A minibinder against a cyclic nucleotide-binding protein

An arginine near the end of the target chain stood out in this site, hydrogen-bonding to the binder's backbone where a helix gave way to a loop. The target was a cyclic nucleotide-binding domain-containing protein from Alphaproteobacteria, or possibly one domain of it, and the binder was a helical miniprotein of 65 residues. All structures were predicted, and every binding outcome was computed from them rather than measured.

Target sequence: MDRKTLLKKVDEVDFFNEFSSEERAWFCDNKMFCSYEDGKKIIVEGAQDRTFYVVIDGTVTVTKNSVPNEVLAHLGPGAVFGEIAHFARQQRATNVLAQGKVLVFRLEHDLFKKLPADVKLKINHQAMAVLMHRLESKKNERK

Starting binder: SSPPEDYLYKKIIKVLGPIAYEAADEQATKDEVVRLLKEFEKVDAKDAEPILDQIGAILKKELGF

Co-folded model of the target and the binder:
């Protein structure tokens, strides 16, 4: 995918709204966007890695080994996953797999630690906003 | 950990703790979050990581993928 097409897709994803166009271009130029082919496991249940992801294009599915025939969620563009492991050391609770070809923002923990402080703050702010959105959705389901 | 990391743990727990409390369906889980937040108030920021990990486990159960 060329740089211009990639940046256009990134501009459509709310996670990046607080980042400048220069910061978005920097993420592109530093290979923080990855493609996965159909059926690839992006997250493996039980793994210890702390990598954080945002779906840019395509769909991922969420499964658990205890119920392997059940898809627990379908996540499309703008969805964030892996954010709990980003904040706190956790084993991965689920598998996350590409359904068709998927483009993601991929933030490895070692790279996060090296980012400028203002960029780290923006990433953490957006990741915490995702958890707040999930809480609001859960409250609505309780009603 | 360095002073910037200590500050980060405190900021994260102050946001994630209330989220975990409100996400919990069971009173026992809400009570555990309160206990963890009280414990957090007693420790130095450098010792906060185990508390964040326990809040993280609750968030993962209630909200996580």
């Amino acid at each position: 995918m060329d740089r211009k097409t990639l940046l256009k897709k990134v501009d459509e994803v709310d996670f990046f709204n607080e980042f400048s166009s220069e910061e978005r271009a920097w993420f592109c130029d530093n290979k923080m966007f990855c493609s996965y082919e159909d059926g690839k496991k992006i997250i493996v249940e039980g793994a210890q890695d702390r990598t954080f992801y945002v779906v840019i294009d395509g769909t991922v599915t969420v499964t658990k080994n205890s119920v392997p025939n059940e898809v627990l969620a379908h996540l499309g563009p703008g969805a964030v996953f892996g954010e709990i492991a980003h904040f706190a050391r956790q084993q991965r609770a689920t598998n996350v797999l590409a359904q068709g070809k998927v483009l993601v923002f991929r933030l490895e923990h070692d790279l996060f630690k090296k980012l400028p402080a203002d960029v780290k703050l923006k990433i953490n702010h957006q990741a915490m906003a995702v958890l707040m959105h999930r809480l609001e959705s859960k409250k609505n389901e309780r009603k | 950990s360095s002073p910037p990391e200590d500050y980060l743990y405190k900021k994260i727990i102050k946001v994630l703790g209330p989220i975990a409390y409100e996400a919990a369906d069971e009173q026992a889980t809400k009570d555990e979050v309160v206990r963890l937040l009280k414990e957090f108030e007693k420790v130095d920021a450098k010792d906060a990581e185990p508390i964040l990990d326990q809040i993280g486990a609750i968030l993962k159960k209630e909200l996580g993928f």

Each trial mutated the best design so far, called the reference, and was compared with it.

Trial 1. The predicted outcome of Glu49→Trp was a large loss of binding. Glu49, in the binder's third helix, had formed a salt bridge with Arg89 in a target loop. The variant could not be placed reliably on the target, perhaps because the bulky indole fitted poorly beside that loop. The starting design remained the reference.

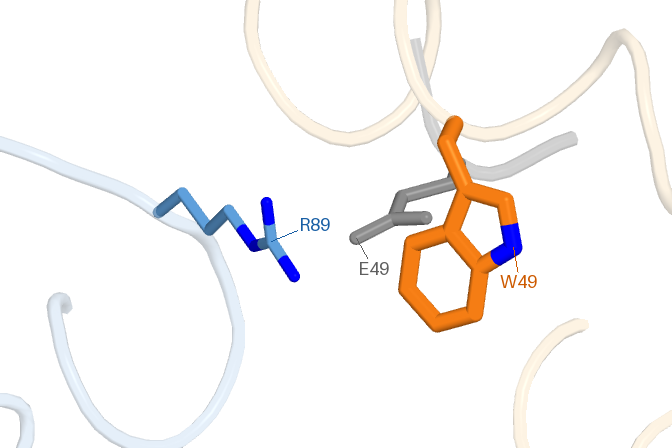
Glu49→Trp is overlaid on the reference pose beside target Arg89, with the old side chain gray, the new one orange and the target blue. Throughout, dashed lines are the polar contacts of just the one model drawn; the discussion ignores those that don't recur across predictions.

Trial 2. Ile19→Met produced much looser predicted binding than the reference. From the binder's first helix, Ile19 had rested against Leu131, Met132 and Leu135, a nonpolar face of a target helix. Methionine is also hydrophobic but gave no dependable pose, suggesting that the compact, branched shape of isoleucine mattered.

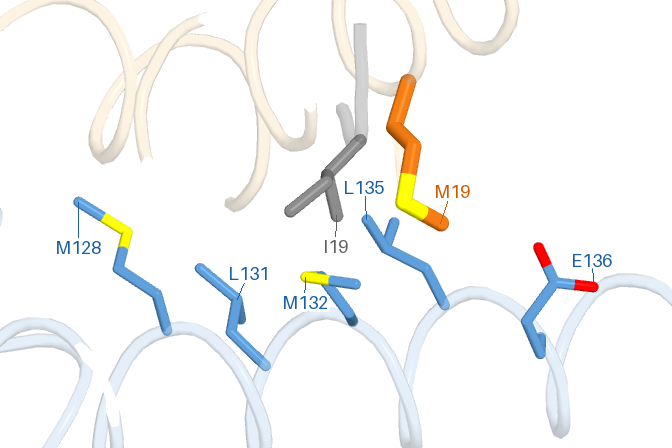
Ile19→Met is shown with target Met128, Leu131, Met132, Leu135 and Glu136.

Trial 3. The Asp25→Glu variant was expected to bind more weakly than the reference. Asp25, in the loop after the binder's first helix, had made salt bridges with target Lys138 and Arg142. Glutamate kept the charge, yet the binder's placement became uncertain. The extra methylene may have carried the carboxylate beyond its best position.

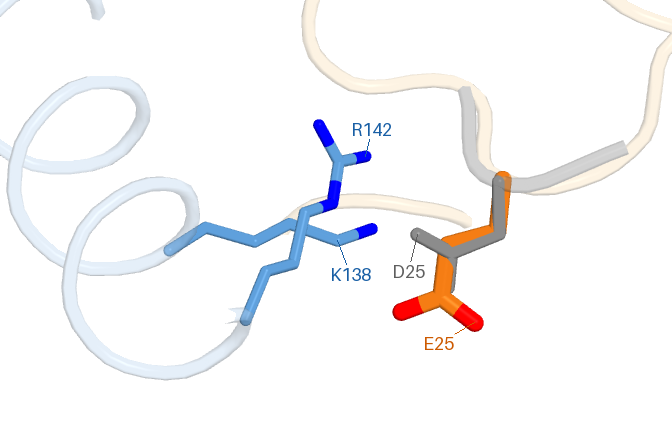
Asp25→Glu is overlaid on the reference pose beside target Lys138 and Arg142.

Trial 4. Under Ile19→Tyr, the modelled interface became much weaker. No clear arrangement replaced the packing of isoleucine against target Leu131, Met132 and Leu135. Taken with the methionine result, this suggested that the patch had little room for a longer side chain, whether flexible or aromatic.

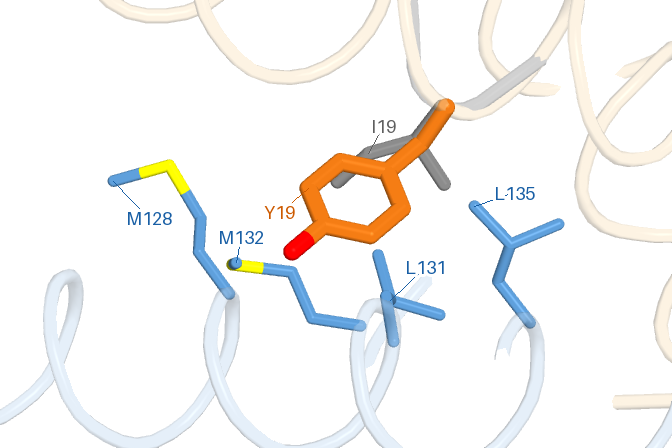
Ile19→Tyr is overlaid on the reference pose with target Met128, Leu131, Met132 and Leu135.

Trial 5. For the binder in the modelled complex, Leu63→Ala was a strongly affinity-reducing change. Leu63, at the end of the third helix, had lain against target Arg134, Leu135 and Lys138. Arginine and lysine have aliphatic stems that can cradle a leucine. A methyl group probably could not fill that space, and the variant found no convincing pose.

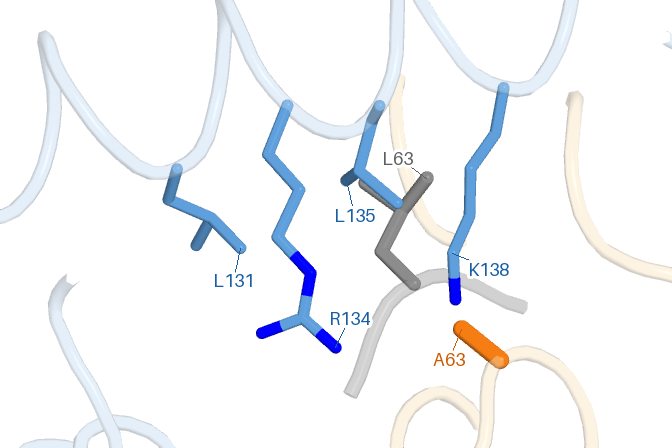
Leu63→Ala is shown with target Leu131, Arg134, Leu135 and Lys138.

Trial 6. The affinity of Ile19→Met/Ala23→Ile/Asp53→Arg/Ala57→Tyr was estimated to be far lower than that of the reference. Besides the packing of Ile19, the mutations put at risk backbone hydrogen bonds linking binder Ala23 to target Lys138 and Arg142, and binder Asp53 to target Arg89 and Gln90. Ala57 had only grazed target Gln90. The variant's pose was uncertain, and although Ile19→Met had been damaging alone, the other contributions could not be separated.

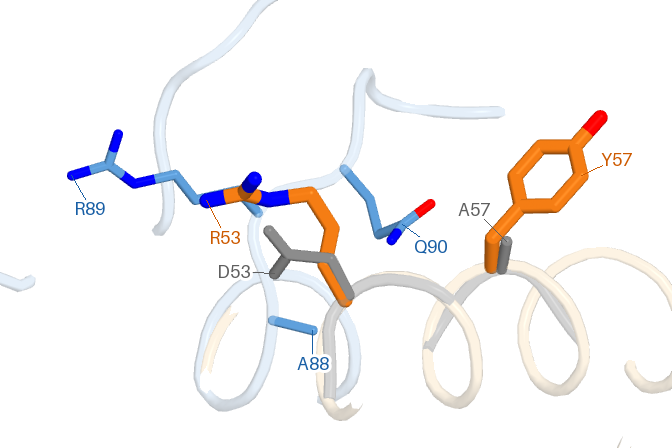
Asp53→Arg and Ala57→Tyr are overlaid on the reference pose beside target Ala88, Arg89 and Gln90.

Trial 7. The computed outcome of Leu8→Lys/Glu22→Asp/Asp53→Glu/Leu63→Ser was a large loss of binding, with no reliable pose. Binder Leu8 had scarcely reached target Asn124, whereas Glu22 had paired with target Lys139 and Asp53 had bonded to the target loop. Serine at 63 presumably gave up nonpolar packing as alanine had, but either resized acid might also have contributed.

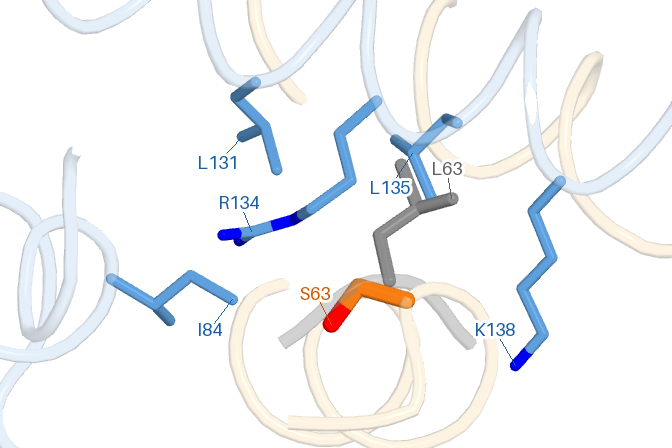
Leu63→Ser is shown with target Ile84, Leu131, Arg134, Leu135 and Lys138.

Trial 8. Glu22→Tyr produced much looser computed binding than the reference. Near the end of the binder's first helix, Glu22 had packed against target Leu135 and Lys139, formed a salt bridge with that lysine and made a backbone hydrogen bond to target Arg142. The variant could not be positioned with confidence, and either lost charge or added bulk could have been responsible.

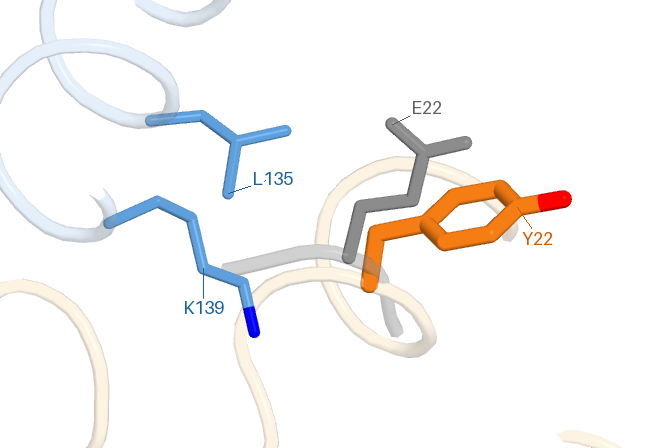
Glu22→Tyr is shown with target Leu135 and Lys139.

Trial 9. The Ala23→Tyr variant was expected to bind far more weakly than the reference. Ala23 ended the binder's first helix, with backbone hydrogen bonds to target Lys138 and Arg142. Such bonds require the main chain to approach closely, which a large ring probably hindered. No trustworthy pose emerged.

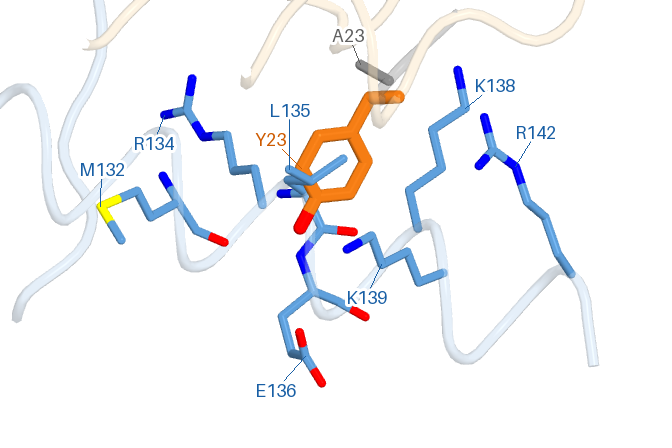
Ala23→Tyr is overlaid on the reference pose among target residues including Leu135, Lys138, Lys139 and Arg142.

Trial 10. Under Asp25→Gln, the predicted interface became much weaker and its geometry uncertain. A neutral amide could not reproduce the salt bridges to target Lys138 and Arg142. Glutamate, of similar length, had cost less, which suggested that both charge and reach counted in this binder loop.

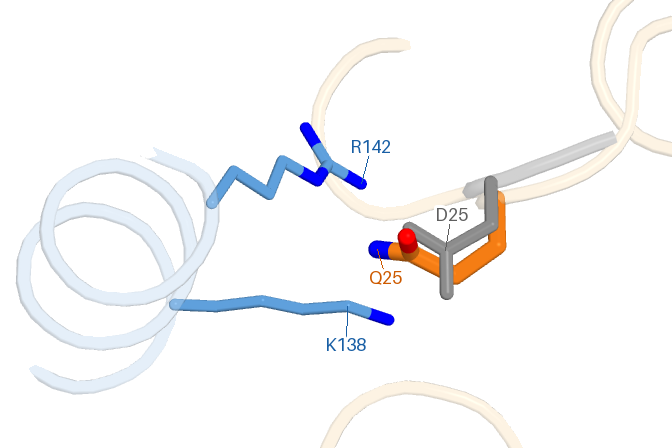
Asp25→Gln is overlaid on the reference pose beside target Lys138 and Arg142.

Trial 11. For the binder in the modelled complex, Pro18→Lys was a strongly affinity-enhancing change. Neither residue made lasting contact with the target from this position in the first helix. New packing appeared elsewhere, with binder Glu49 and Asp53 against target Arg89 and binder Leu52 against target Ala88. Proline lacks the amide hydrogen that helices use, so its removal may have steadied the fold. This variant became the reference.

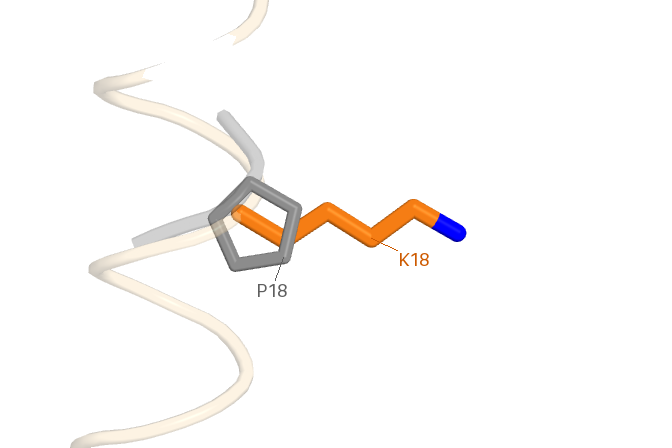
Pro18→Lys is shown with no target residue near enough to be drawn.

Trial 12. The affinity of Lys60→Gln was estimated to be higher than that of the reference. In the binder's third helix, glutamine kept the packing against target Ile84 and Ala93 but gave up contact with Gln90 and a hydrogen bond to the Gln91 backbone. Binder Leu16 regained packing with target Met128, as did binder Glu22 with target Lys139. A neutral side chain may have suited this partly nonpolar spot better. The mutation was carried forward.

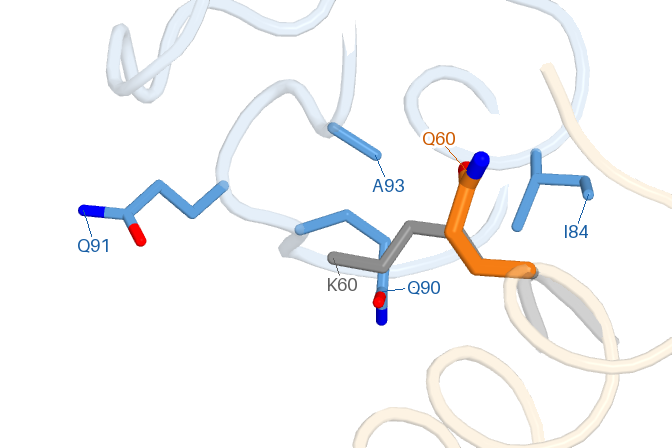
Lys60→Gln is shown with target Ile84, Gln90, Gln91 and Ala93.

Trial 13. The predicted outcome of Leu16→Tyr/Asp25→Trp/Asp53→Ile/Gly64→Asn was a large loss of binding, and the complex was poorly defined. Binder Leu16 had leaned on target Phe87 and Met128, while Gly64 had made only glancing contact. Asp25 had paired with target Lys138 and Arg142, and Asp53 with target Arg89. Removing both acids from so basic a site was a plausible cause, though none of the mutations was isolated.

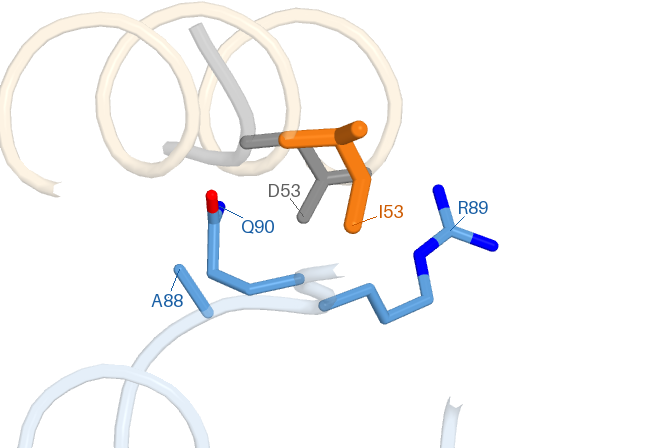
Asp53→Ile is overlaid on the reference pose beside target Ala88, Arg89 and Gln90.

Trial 14. Ile19→Val/Ala24→Val/Asp53→Glu/Gln60→Ile produced much looser predicted binding than the reference, in a different pose. Binder Val19 kept target Met132 but lost Leu135, and Val24 lacked the backbone bond to target Arg142. Glu53 left the target loop to pair with target Lys113, while Ile60 lay against target Ile84, Phe87 and Leu131. The new contacts apparently did not compensate for those lost.

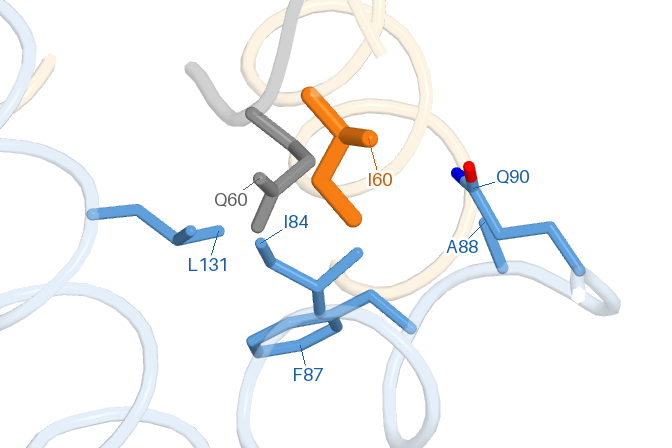
Gln60→Ile is shown with target Ile84, Phe87, Ala88, Gln90 and Leu131, the earlier binder overlaid on the variant's pose.

Trial 15. The Ile12→Thr variant was expected to bind about as tightly as the reference. In the binder's first helix, threonine still met target Phe87 but no longer reached Asn124 or Met128, so those contacts appeared dispensable at this position. The reference was unchanged.

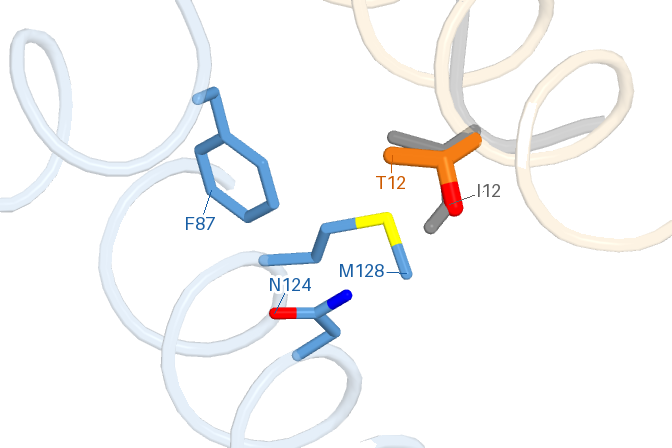
Ile12→Thr is shown with target Phe87, Asn124 and Met128.

Trial 16. Under Pro4→Lys/Ile12→Thr/Phe40→Leu/Glu49→Gln, the modelled interface became stronger. Binder positions 4 and 40, in the first and second helices, had no persistent target contact before or after. Thr12 again met target Phe87, and Gln49 stayed against target Arg89 without the salt bridge. Binder Ile19 gained packing with target Leu131, but Leu16 lost target Met128, and Asp53 and Ala57 lost backbone bonds to target Gln90. These contacts did not explain the gain, and no single mutation could be credited. All four entered the reference.

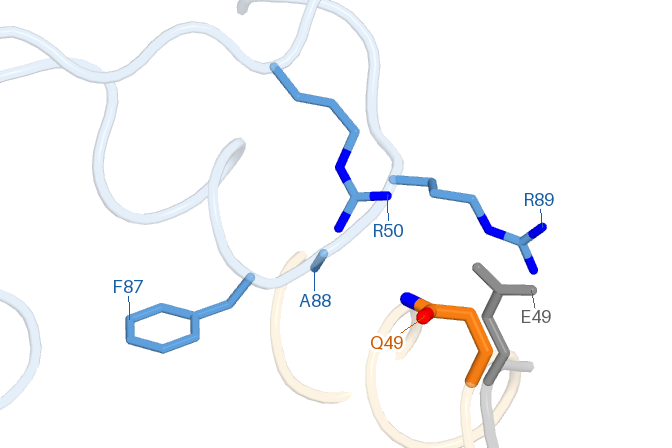
Glu49→Gln is shown with target Arg50, Phe87, Ala88 and Arg89.

Trial 17. For the binder in the predicted complex, Ala23→Gln was a strongly affinity-reducing change. Glutamine packed against target Leu135 and Glu136 but lost the backbone bonds to Lys138 and Arg142. Binder Glu22 exchanged its salt bridge to target Lys139 for a backbone bond and left target Leu135. Binder Leu59 replaced Ile19 against target Leu131, and Leu16 recovered target Met128. As with tyrosine, a larger residue seemed to unseat the helix end.

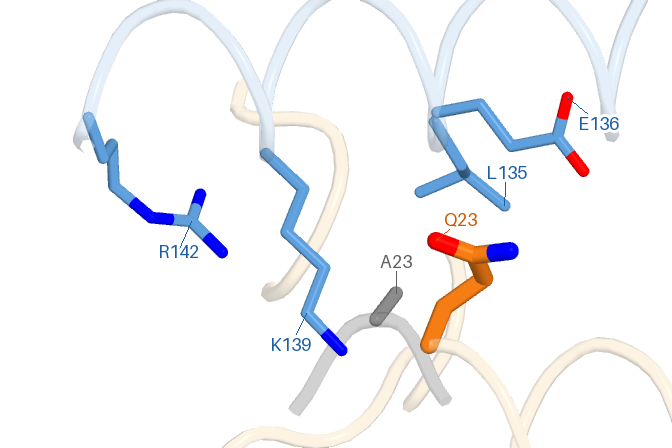
Ala23→Gln is shown with target Leu135, Glu136, Lys139 and Arg142.

Trial 18. The affinity of Gly64→Tyr was estimated to be close to that of the reference. Glycine in the binder's tail had merely brushed target Ile84 and Arg134. Tyrosine packed against both, as well as target Leu131 and Glu83, and hydrogen-bonded to the latter. Meanwhile binder Phe65 left target Leu75 and Arg134 for target Leu72 and a backbone bond to target Lys64. Gains and losses may have cancelled, and the mutation was not kept.

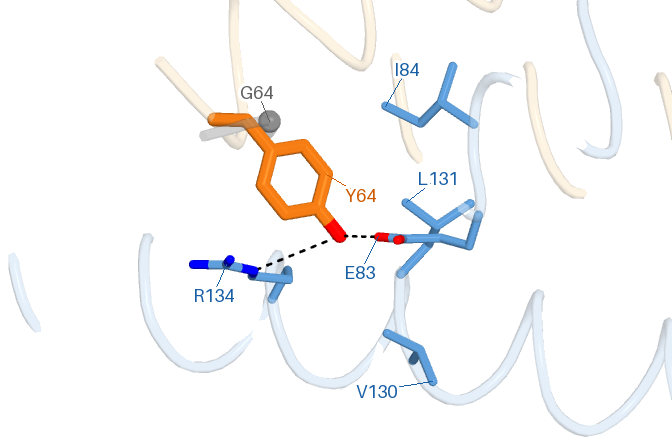
Gly64→Tyr is shown with target Glu83, Ile84, Val130, Leu131 and Arg134.

Trial 19. The predicted outcome of Ala24→Ser was no real change in binding. This binder loop residue lost its backbone bond to target Arg142, and Asp25 lost its salt bridge to target Lys138. The remaining bonds around the helix end may have sufficed. The reference kept alanine.

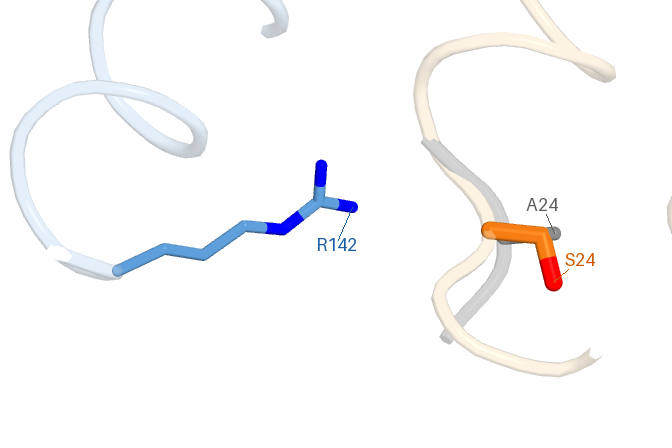
Ala24→Ser is shown with target Arg142.

The best design was that of trial 16, predicted to bind far more tightly than the start. It carried Pro4→Lys/Ile12→Thr/Pro18→Lys/Phe40→Leu/Glu49→Gln/Lys60→Gln.

Final binder: SSPKEDYLYKKTIKVLGKIAYEAADEQATKDEVVRLLKELEKVDAKDAQPILDQIGAILQKELGF

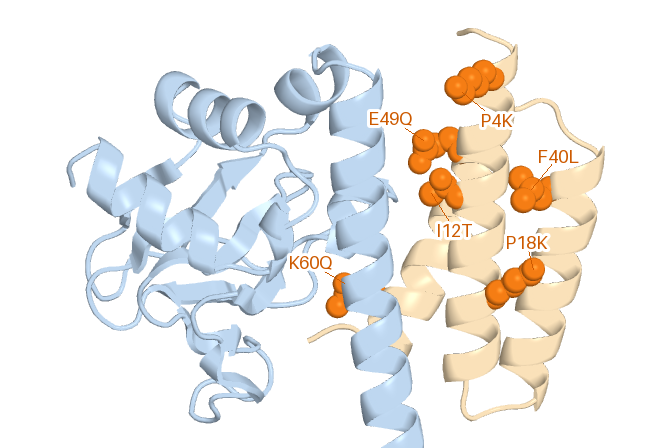
The final complex is shown with the target pale blue, the binder pale orange and the side chains that differ from the start as orange spheres.

The predictions favored a binder that met the target helix with well-fitted aliphatic side chains: isoleucine at 19 against target Leu131, Met132 and Leu135, and leucine at 63 against target Arg134, Leu135 and Lys138. They favored acids facing the basic end of that helix, with glutamate at 22 for target Lys139 and the shorter aspartate at 25 for target Lys138 and Arg142. Between these, a small alanine at 23 appeared to let the backbone approach. Elsewhere, the best design kept Leu16 against target Phe87 and Asp53 paired with target Arg89, although neither was tested alone.

Glutamine was preferred to lysine at binder position 60, and lysine to proline at 18, away from the contact surface. Positions 12, 24 and 64 tolerated the single mutations tried, and 49 could do without its charge in the final combination. The changes to avoid, by these predictions, were longer side chains at 19, larger ones at 23, a small one at 63, a lengthened or neutral one at 25, and bulky aromatics at 22 or 49.